# Side-chain replacements in a nanobody directed at PpsA

A tryptophan, set between a proline–isoleucine patch and a glutamate, is the most distinctive residue of this site on phthiocerol synthesis polyketide synthase type I PpsA from Cyanophyceae. The binder is a nanobody (VHH). Nothing here is measured: all structures are computed, and each effect is judged by a model's score for the predicted interface.

Target, possibly a single domain of the protein: MSREKIEQWLTDRLASLLGVDREDIDLEKSIFTYGLDSSVALSLTGELEAMLGLELDPILFWEYPKISELSEYLVAELAQK

Starting nanobody: QVQLVESGGGVVQPGRSLRLSCAASGSTSGLVLMGWYRQAPGKQRELVASISIYTGRINYADSVKGRFTISRDNSKNTMYLQMNSLKPEDTAVYYCYALLVEYEGGRIIYMIDYWGQGTQVTVSS

Co-folded model of the target and the binder:
């Protein structure tokens, strides 16, 4: 799974879950500017785990709050798998 | 239950500093993150700064980077927000925030958000 595909997936899912136009999502802005809360973070973590085959901690949305940073982290985790 | 007690808010002139404190008490096992949110009149609540309890990783909103510093006492569930070079746009109610997790079978099964009552910060000439 490439970094670009993960970024695309996150953009699409956050747009859908948070009710934001996809074109308004900036990979370099904190996703908390779009209204992310802990319940969405937990749900989205479960989807990421299923898609990537990883065990993930939903706190990583607070640790890597930009889509670009989170995607880079996830690519690194996949390389260690 | 977790109780969050904030202090340190006030009214200051632009360019001045304030330091906010937040103490977490009660059933704090499972605490994974502490942070500060703020809400200005007519705006949505926004995450200002956070610190991960186990990794120490810190994040700031872009609007406060280089001006605000979050820190935490390593031996206690107390955190601080040093706010330097304050601007009128920093005017808001600041809320202490704590995030706890619950595990089942070694996996996180849900998260619990705790909020303080808020402390007013007003930056005006």
């Amino acid at each position: 799974m490439s970094r670009e595909k993960i970024e695309q997936w996150l953009t699409d899912r956050l747009a859908s879950l948070l009710g934001v136009d996809r074109e308004d999502i900036d990979l370099e802005k904190s996703i908390f500017t779009y209204g992310l809360d802990s319940s969405v973070a937990l749900s989205l973590t479960g989807e990421l785990e299923a898609m990537l085959g990883l065990e993930l901690d939903p706190i990583l949305f607070w640790e890597y709050p930009k889509i670009s940073e989170l995607s880079e982290y996830l690519v690194a985790e996949l390389a260690q798998k | 239950q977790v109780q969050l007690v904030e202090s340190g808010g006030g009214v200051v002139q632009p360019g001045r500093s304030l330091r906010l404190s937040c103490a977490a008490s009660g059933s704090t096992s499972g605490l994974v993150l502490m942070g500060w949110y703020r809400q200005a009149p007519g705006k949505q609540r926004e995450l200002v700064a956070s610190i991960s309890i186990y990794t120490g990783r810190i994040n700031y909103a872009d609007s406060v980077k280089g001006r605000f510093t979050i820190s935490r006492d390593n031996s206690k569930n107390t955190m601080y927000l040093q706010m330097n070079s304050l601007k009128p746009e920093d005017t808001a109610v600041y809320y202490c925030y704590a995030l706890l997790v619950e595990y089942e079978g070694g996996r996180i099964i849900y998260m619990i958000d705790y909020w303080g009552q808020g402390t007013q910060v007003t930056v005006s000439s």

Numbering is sequential along each chain and follows no antibody scheme. Residues belong to the nanobody unless labelled as the target's. Each mutant is made from, and compared with, the best design so far, called the template.

## V32→A + M111→L

V32 in CDR1 rests on target I59, and M111 in CDR3 lies against target S38, L42 and P58. Predicted affinity increases, and the mutant becomes the template. Both new residues keep these partners, while L47 reaches target W62 and Y54 reaches target I59. Shorter side chains may let the surfaces settle closer, though neither replacement can be credited alone.

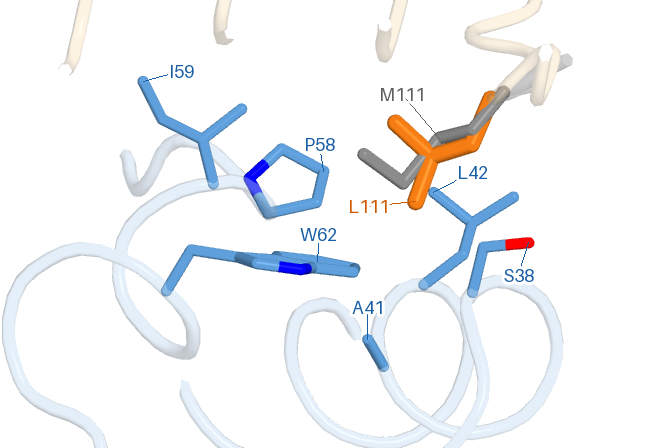
M111→L is shown near target S38, L42 and P58, with the old side chain in gray, the new one in orange and target residues in blue. Only one of the repeated predictions is pictured each time, with dashes for its possible hydrogen bonds; a bond that most other predictions lack is treated as absent in the text.

## I109→V

I109 in CDR3 contacts target L42. The score is essentially unchanged, so the template stays. Valine only grazes that leucine, suggesting that the contact contributes little.

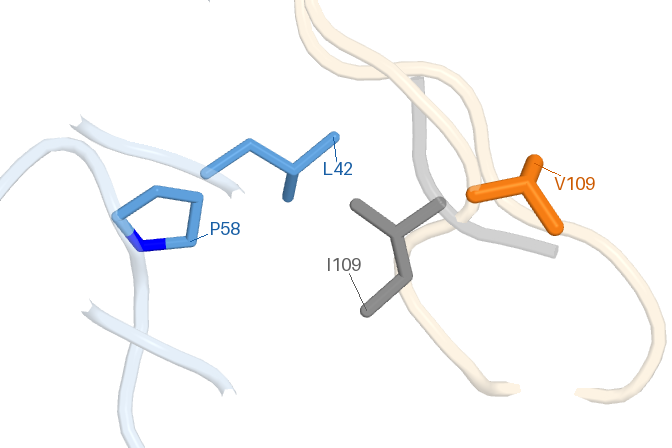
I109→V is shown with target L42 and P58.

## L99→M + L111→W

In CDR3, L99 lies against target W62, and L111 against target S38, L42 and P58. This mutant is greatly inferior by the score. M99 keeps target W62 and adds L42, but W111 holds only target L42. A32 and Y97 lose target I59 and W62, respectively, although L33 gains target I59. The bulky indole may pry the interface apart, but the methionine could share the blame.

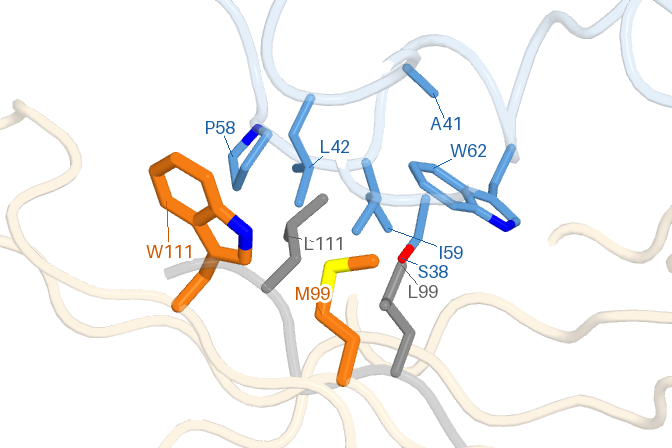
L99→M + L111→W is shown with target S38, L42, P58 and W62.

## L33→F + S50→R

L33 in CDR1 contacts target W62, which S50 in CDR2 just brushes. Predicted affinity decreases sharply. The complex cannot be modelled reliably, so no new contacts can be described. Both replacements add bulk near the tryptophan, making crowding plausible.

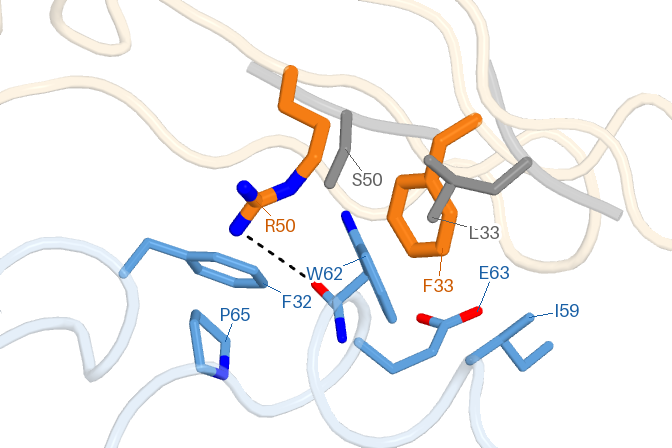
L33→F + S50→R is shown with target F32, I59, W62 and E63.

## Y97→K + D113→G

Y97 lies against target W62, and D113 hydrogen-bonds to target S38, both from CDR3. By the score, the mutant is inferior. Neither new residue holds a stable contact, and framework residues Y37 and L47 lose their hold on target W62, with L47 also leaving target F32. New contacts, including a salt bridge from R57 to target E69, do not compensate. Losing the ring, the hydrogen bond or both probably loosens this side of the interface.

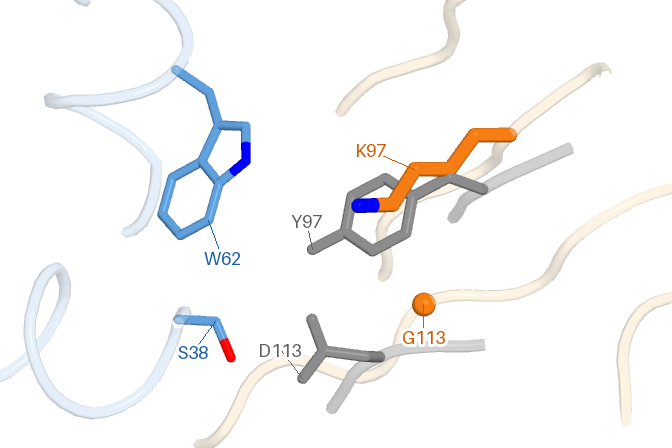
Y97→K + D113→G is shown with target S38 and W62.

## N59→R

N59 in CDR2 hydrogen-bonds to the backbone of target W62 and E63 and rests on target P65. The replacement causes a large decrease in predicted affinity, and no dependable binding geometry emerges. A short amide appears suited to this close approach to the backbone, which long, charged arginine probably cannot reproduce.

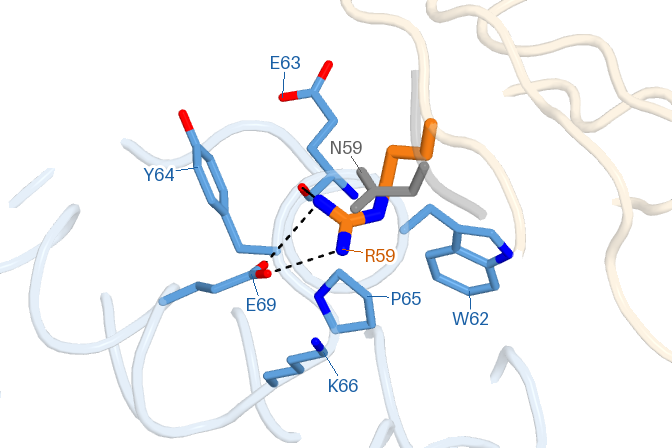
N59→R is shown with target W62, E63, P65 and K66.

## L111→I

L111 spans target S38, L42 and P58. Its isomer proves inferior by the score. I111 misses target P58, and Y37 and L47 lose their target contacts, despite gains around target D57 and I59. Since size and hydrophobicity are conserved, the precise shape of the side chain seems to matter.

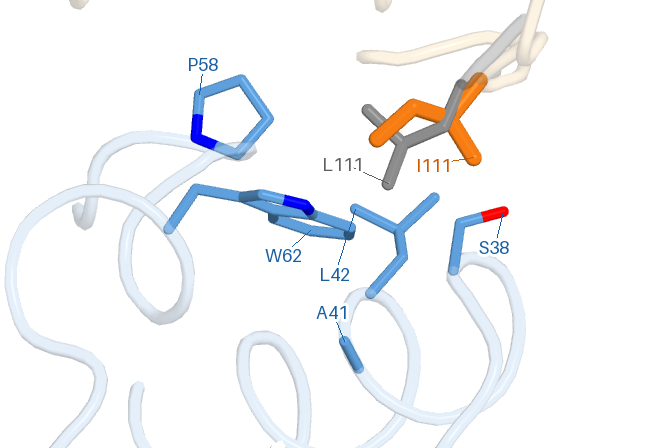
L111→I is shown with target S38, L42 and P58.

## R57→M + N59→Y

R57 in CDR2 hydrogen-bonds to the backbone of target E63 and lies along target E63 and Y64. N59 bonds to the backbone of target W62 and E63 and touches target P65. Predicted affinity decreases. Both new residues preserve the packing but lose the hydrogen bonds, and A32 and Y54 leave target I59. S50 gains a bond to the target W62 backbone and Y37 reaches target F32, but these apparently cannot replace what is lost.

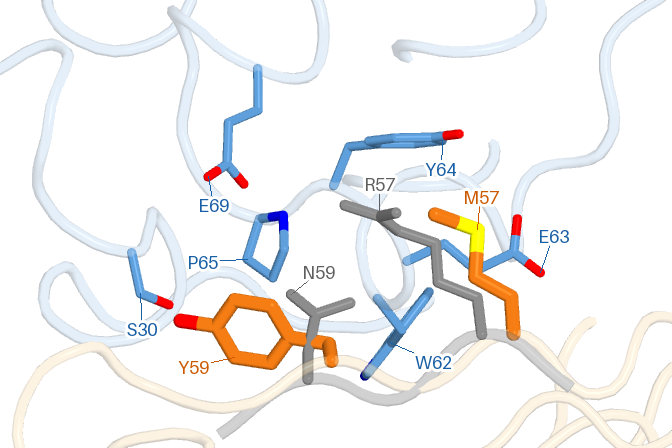
R57→M + N59→Y is shown with target W62, E63, Y64 and P65.

## L33→I + R57→K

L33 contacts target W62, while R57 bonds to the target E63 backbone and lies along target E63 and Y64. The mutant scores about level with the template and is not adopted. I33 adds target I59, K57 reproduces the arginine's contacts, and L47 loses target W62. Both replacements conserve the local chemistry, which probably explains the tolerance.

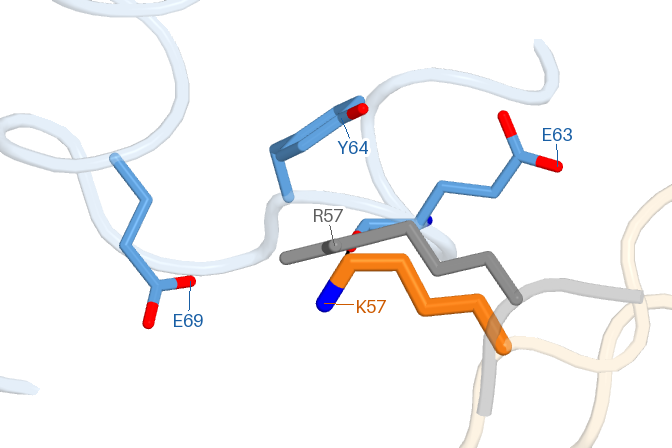
R57→K is shown with target E63, Y64 and E69.

## Y103→R + I108→V

Neither of these CDR3 residues makes a consistent target contact in the template. The mutant is superior by the score and replaces it. R103 forms a salt bridge with target D57, V108 rests on target P58, and R107 pairs with target E49, while L47 loses target W62. Positive charge suits this acidic surface, but the gain could equally come from the valine or a shifted loop.

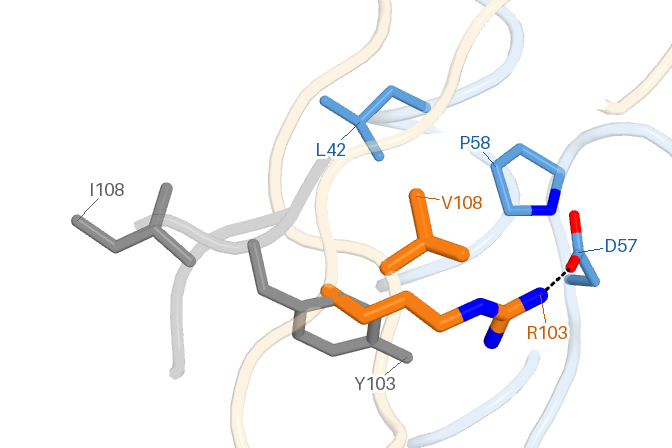
Y103→R + I108→V is shown with target L42, D57 and P58, with the old binder superposed on the new pose.

## R103→K + R107→K

These CDR3 arginines form salt bridges with target D57 and E49, respectively. Predicted affinity holds steady, and the arginines are retained. K103 only skims target D57 and K107 target E55, while Y54 gains a hydrogen bond to target D57. The specific salt bridges therefore seem dispensable, at least while the positive charge remains.

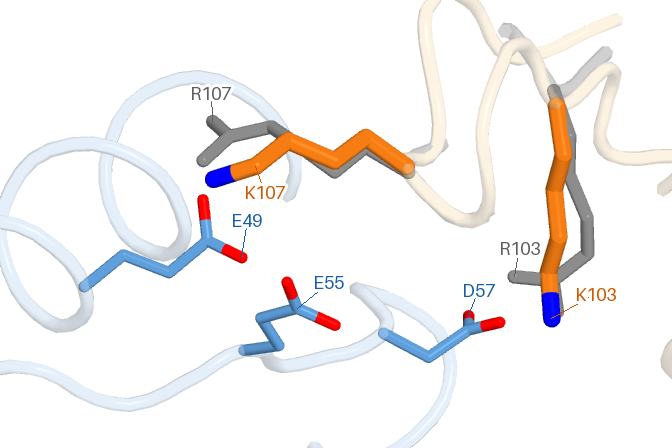
R103→K + R107→K is shown with target E49, E55 and D57.

## I109→V

In the current template, I109 makes only glancing contact with target L42. Again the score shows no real change, and isoleucine stays. Valine is equally marginal, as expected for a peripheral position.

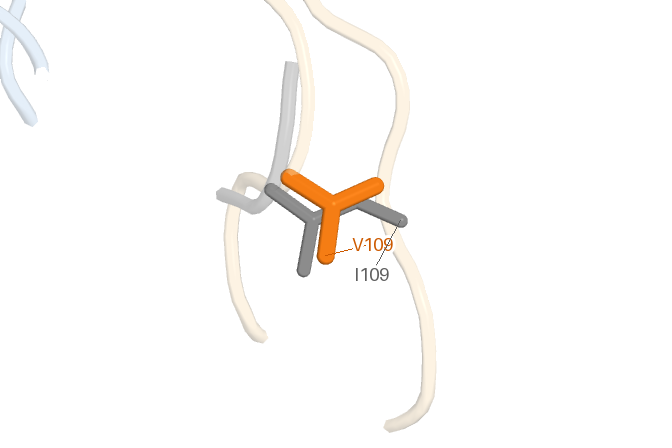
I109→V is shown with no target residue near enough to be drawn.

## Y110→G

Y110 in CDR3 scarcely reaches target L42. Predicted affinity increases, making this the new template. G110 is just as peripheral, Y54 gains a hydrogen bond to target D57, and R107 loses its salt bridge with target E49. These contacts do not explain the gain, though glycine may let the loop adopt a more favorable shape.

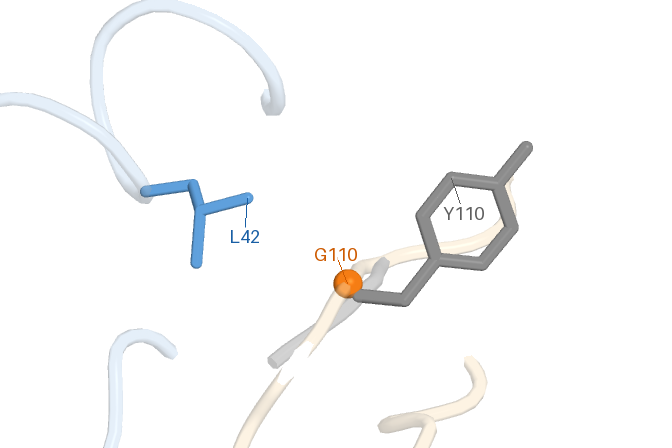
Y110→G is shown with target L42.

## R57→K

R57 still bonds to the target E63 backbone and lies against target E63 and Y64. The score barely separates mutant from template, which is kept. Lysine makes the same contacts, so a long side chain ending in a positively charged hydrogen-bond donor appears sufficient.

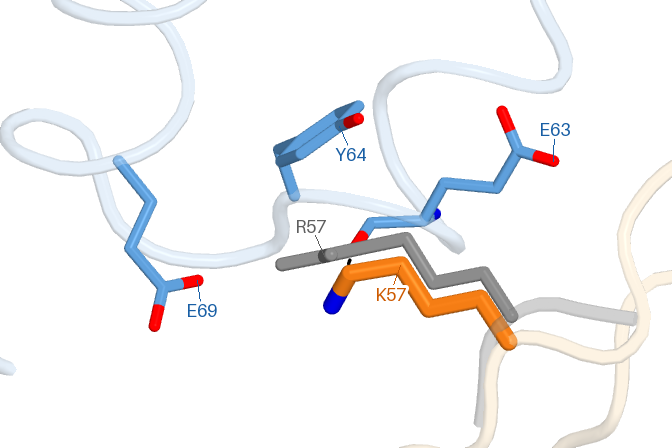
R57→K is shown with target E63, Y64 and E69.

## L99→A + D113→N

L99 rests on target W62, and D113 bonds to target S38. The result is far inferior by the score. N113 preserves its hydrogen bond, but A99 no longer contacts the target. L111 shifts from target S38 toward W62, and Y54 and R103 lose their polar links to target D57, although L33 and V101 gain packing. A gap beside the tryptophan is the likelier cause, but the lost charge at 113 may contribute.

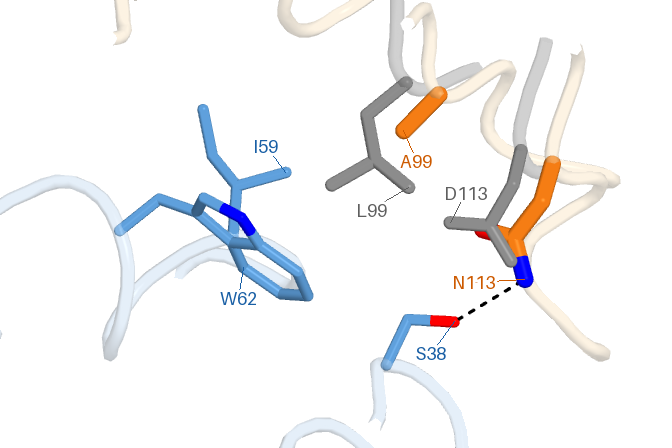
L99→A + D113→N is shown with target S38, I59 and W62.

## S50→R + L99→V

S50 lightly touches target W62, and L99 sits firmly against it. Predicted affinity decreases steeply, and the model finds no trustworthy arrangement of the complex. Arginine may crowd the tryptophan, or valine may be too short to support it. Both mutants containing R50 behave this way, but neither isolates that replacement.

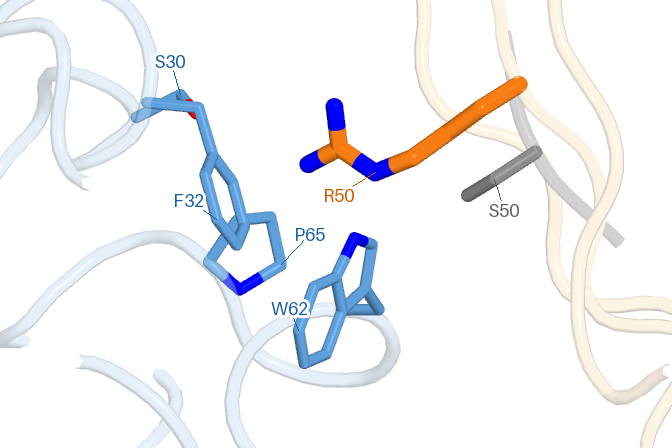
S50→R is shown with target F32, W62 and P65.

## Y97→N

Y97 presents its ring to target W62. This single replacement is inferior by the score. N97 makes no lasting contact, Y37 loses its hydrogen bond to target W62, and L47 leaves target F32, while R57 picks up target E69. The pattern resembles that of Y97→K + D113→G, suggesting that the ring helps seat the framework against the target.

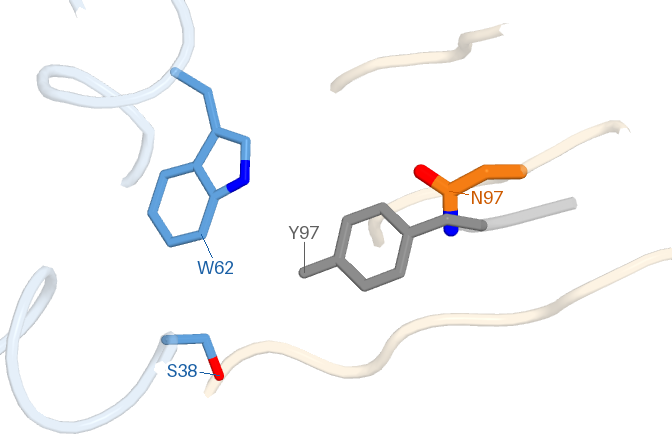
Y97→N is shown with target S38 and W62.

## Y54→R + L111→V

Y54 in CDR2 hydrogen-bonds to target D57 and lies against target D57 and I59, while L111 covers target S38, L42 and P58. The mutant is superior by the score and is carried forward. R54 keeps target I59 and forms a salt bridge with target E63. V111 retains all three partners, and V101 gains target P58. Charge pairing and a compact fit may both help, but their contributions cannot be separated. Valine branches as isoleucine does, so branching alone is unlikely to explain the earlier result with I111.

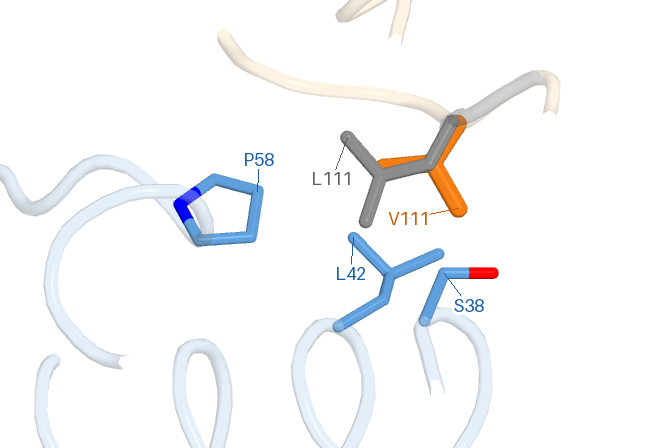
L111→V is shown with target S38, L42 and P58.

## The resulting design

This last mutant is the best overall, far superior to the start by the score and with a confidently predicted interface. It carries V32→A, Y54→R, Y103→R, I108→V, Y110→G and M111→V.

Final nanobody: QVQLVESGGGVVQPGRSLRLSCAASGSTSGLALMGWYRQAPGKQRELVASISIRTGRINYADSVKGRFTISRDNSKNTMYLQMNSLKPEDTAVYYCYALLVEREGGRVIGVIDYWGQGTQVTVSS

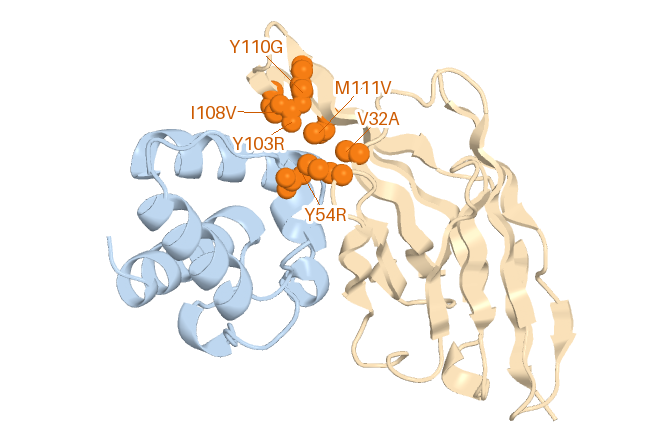
The final complex is shown with the target in pale blue, the nanobody in pale orange and the side chains that differ from the start as orange spheres.

## What the predictions favor

The predictions favor a close enclosure of target W62, with aliphatic L33, L47 and L99, aromatic Y97 and a hydrogen bond from Y37. Position 50 is best left small. The backbone of target W62 and E63 calls for asparagine at 59 and arginine or lysine at 57, while S52, T55 and R54 provide further polar contacts to target E63.

Compact nonpolar side chains suit the neighboring patch: A32 on target I59, V101 and V108 on target P58, and valine or leucine at 111 across target S38, L42 and P58. D113 supplies a hydrogen bond to target S38. Positive charge is accommodated near target D57, position 109 accepts isoleucine or valine, and glycine is preferred to tyrosine at 110.

The single replacements to avoid are arginine at 59, asparagine at 97 and isoleucine at 111. On the weaker evidence of paired replacements, the predictions also disfavor added bulk at 33, 50 or 111, shortening L99, and giving up the hydrogen bonds to the target backbone.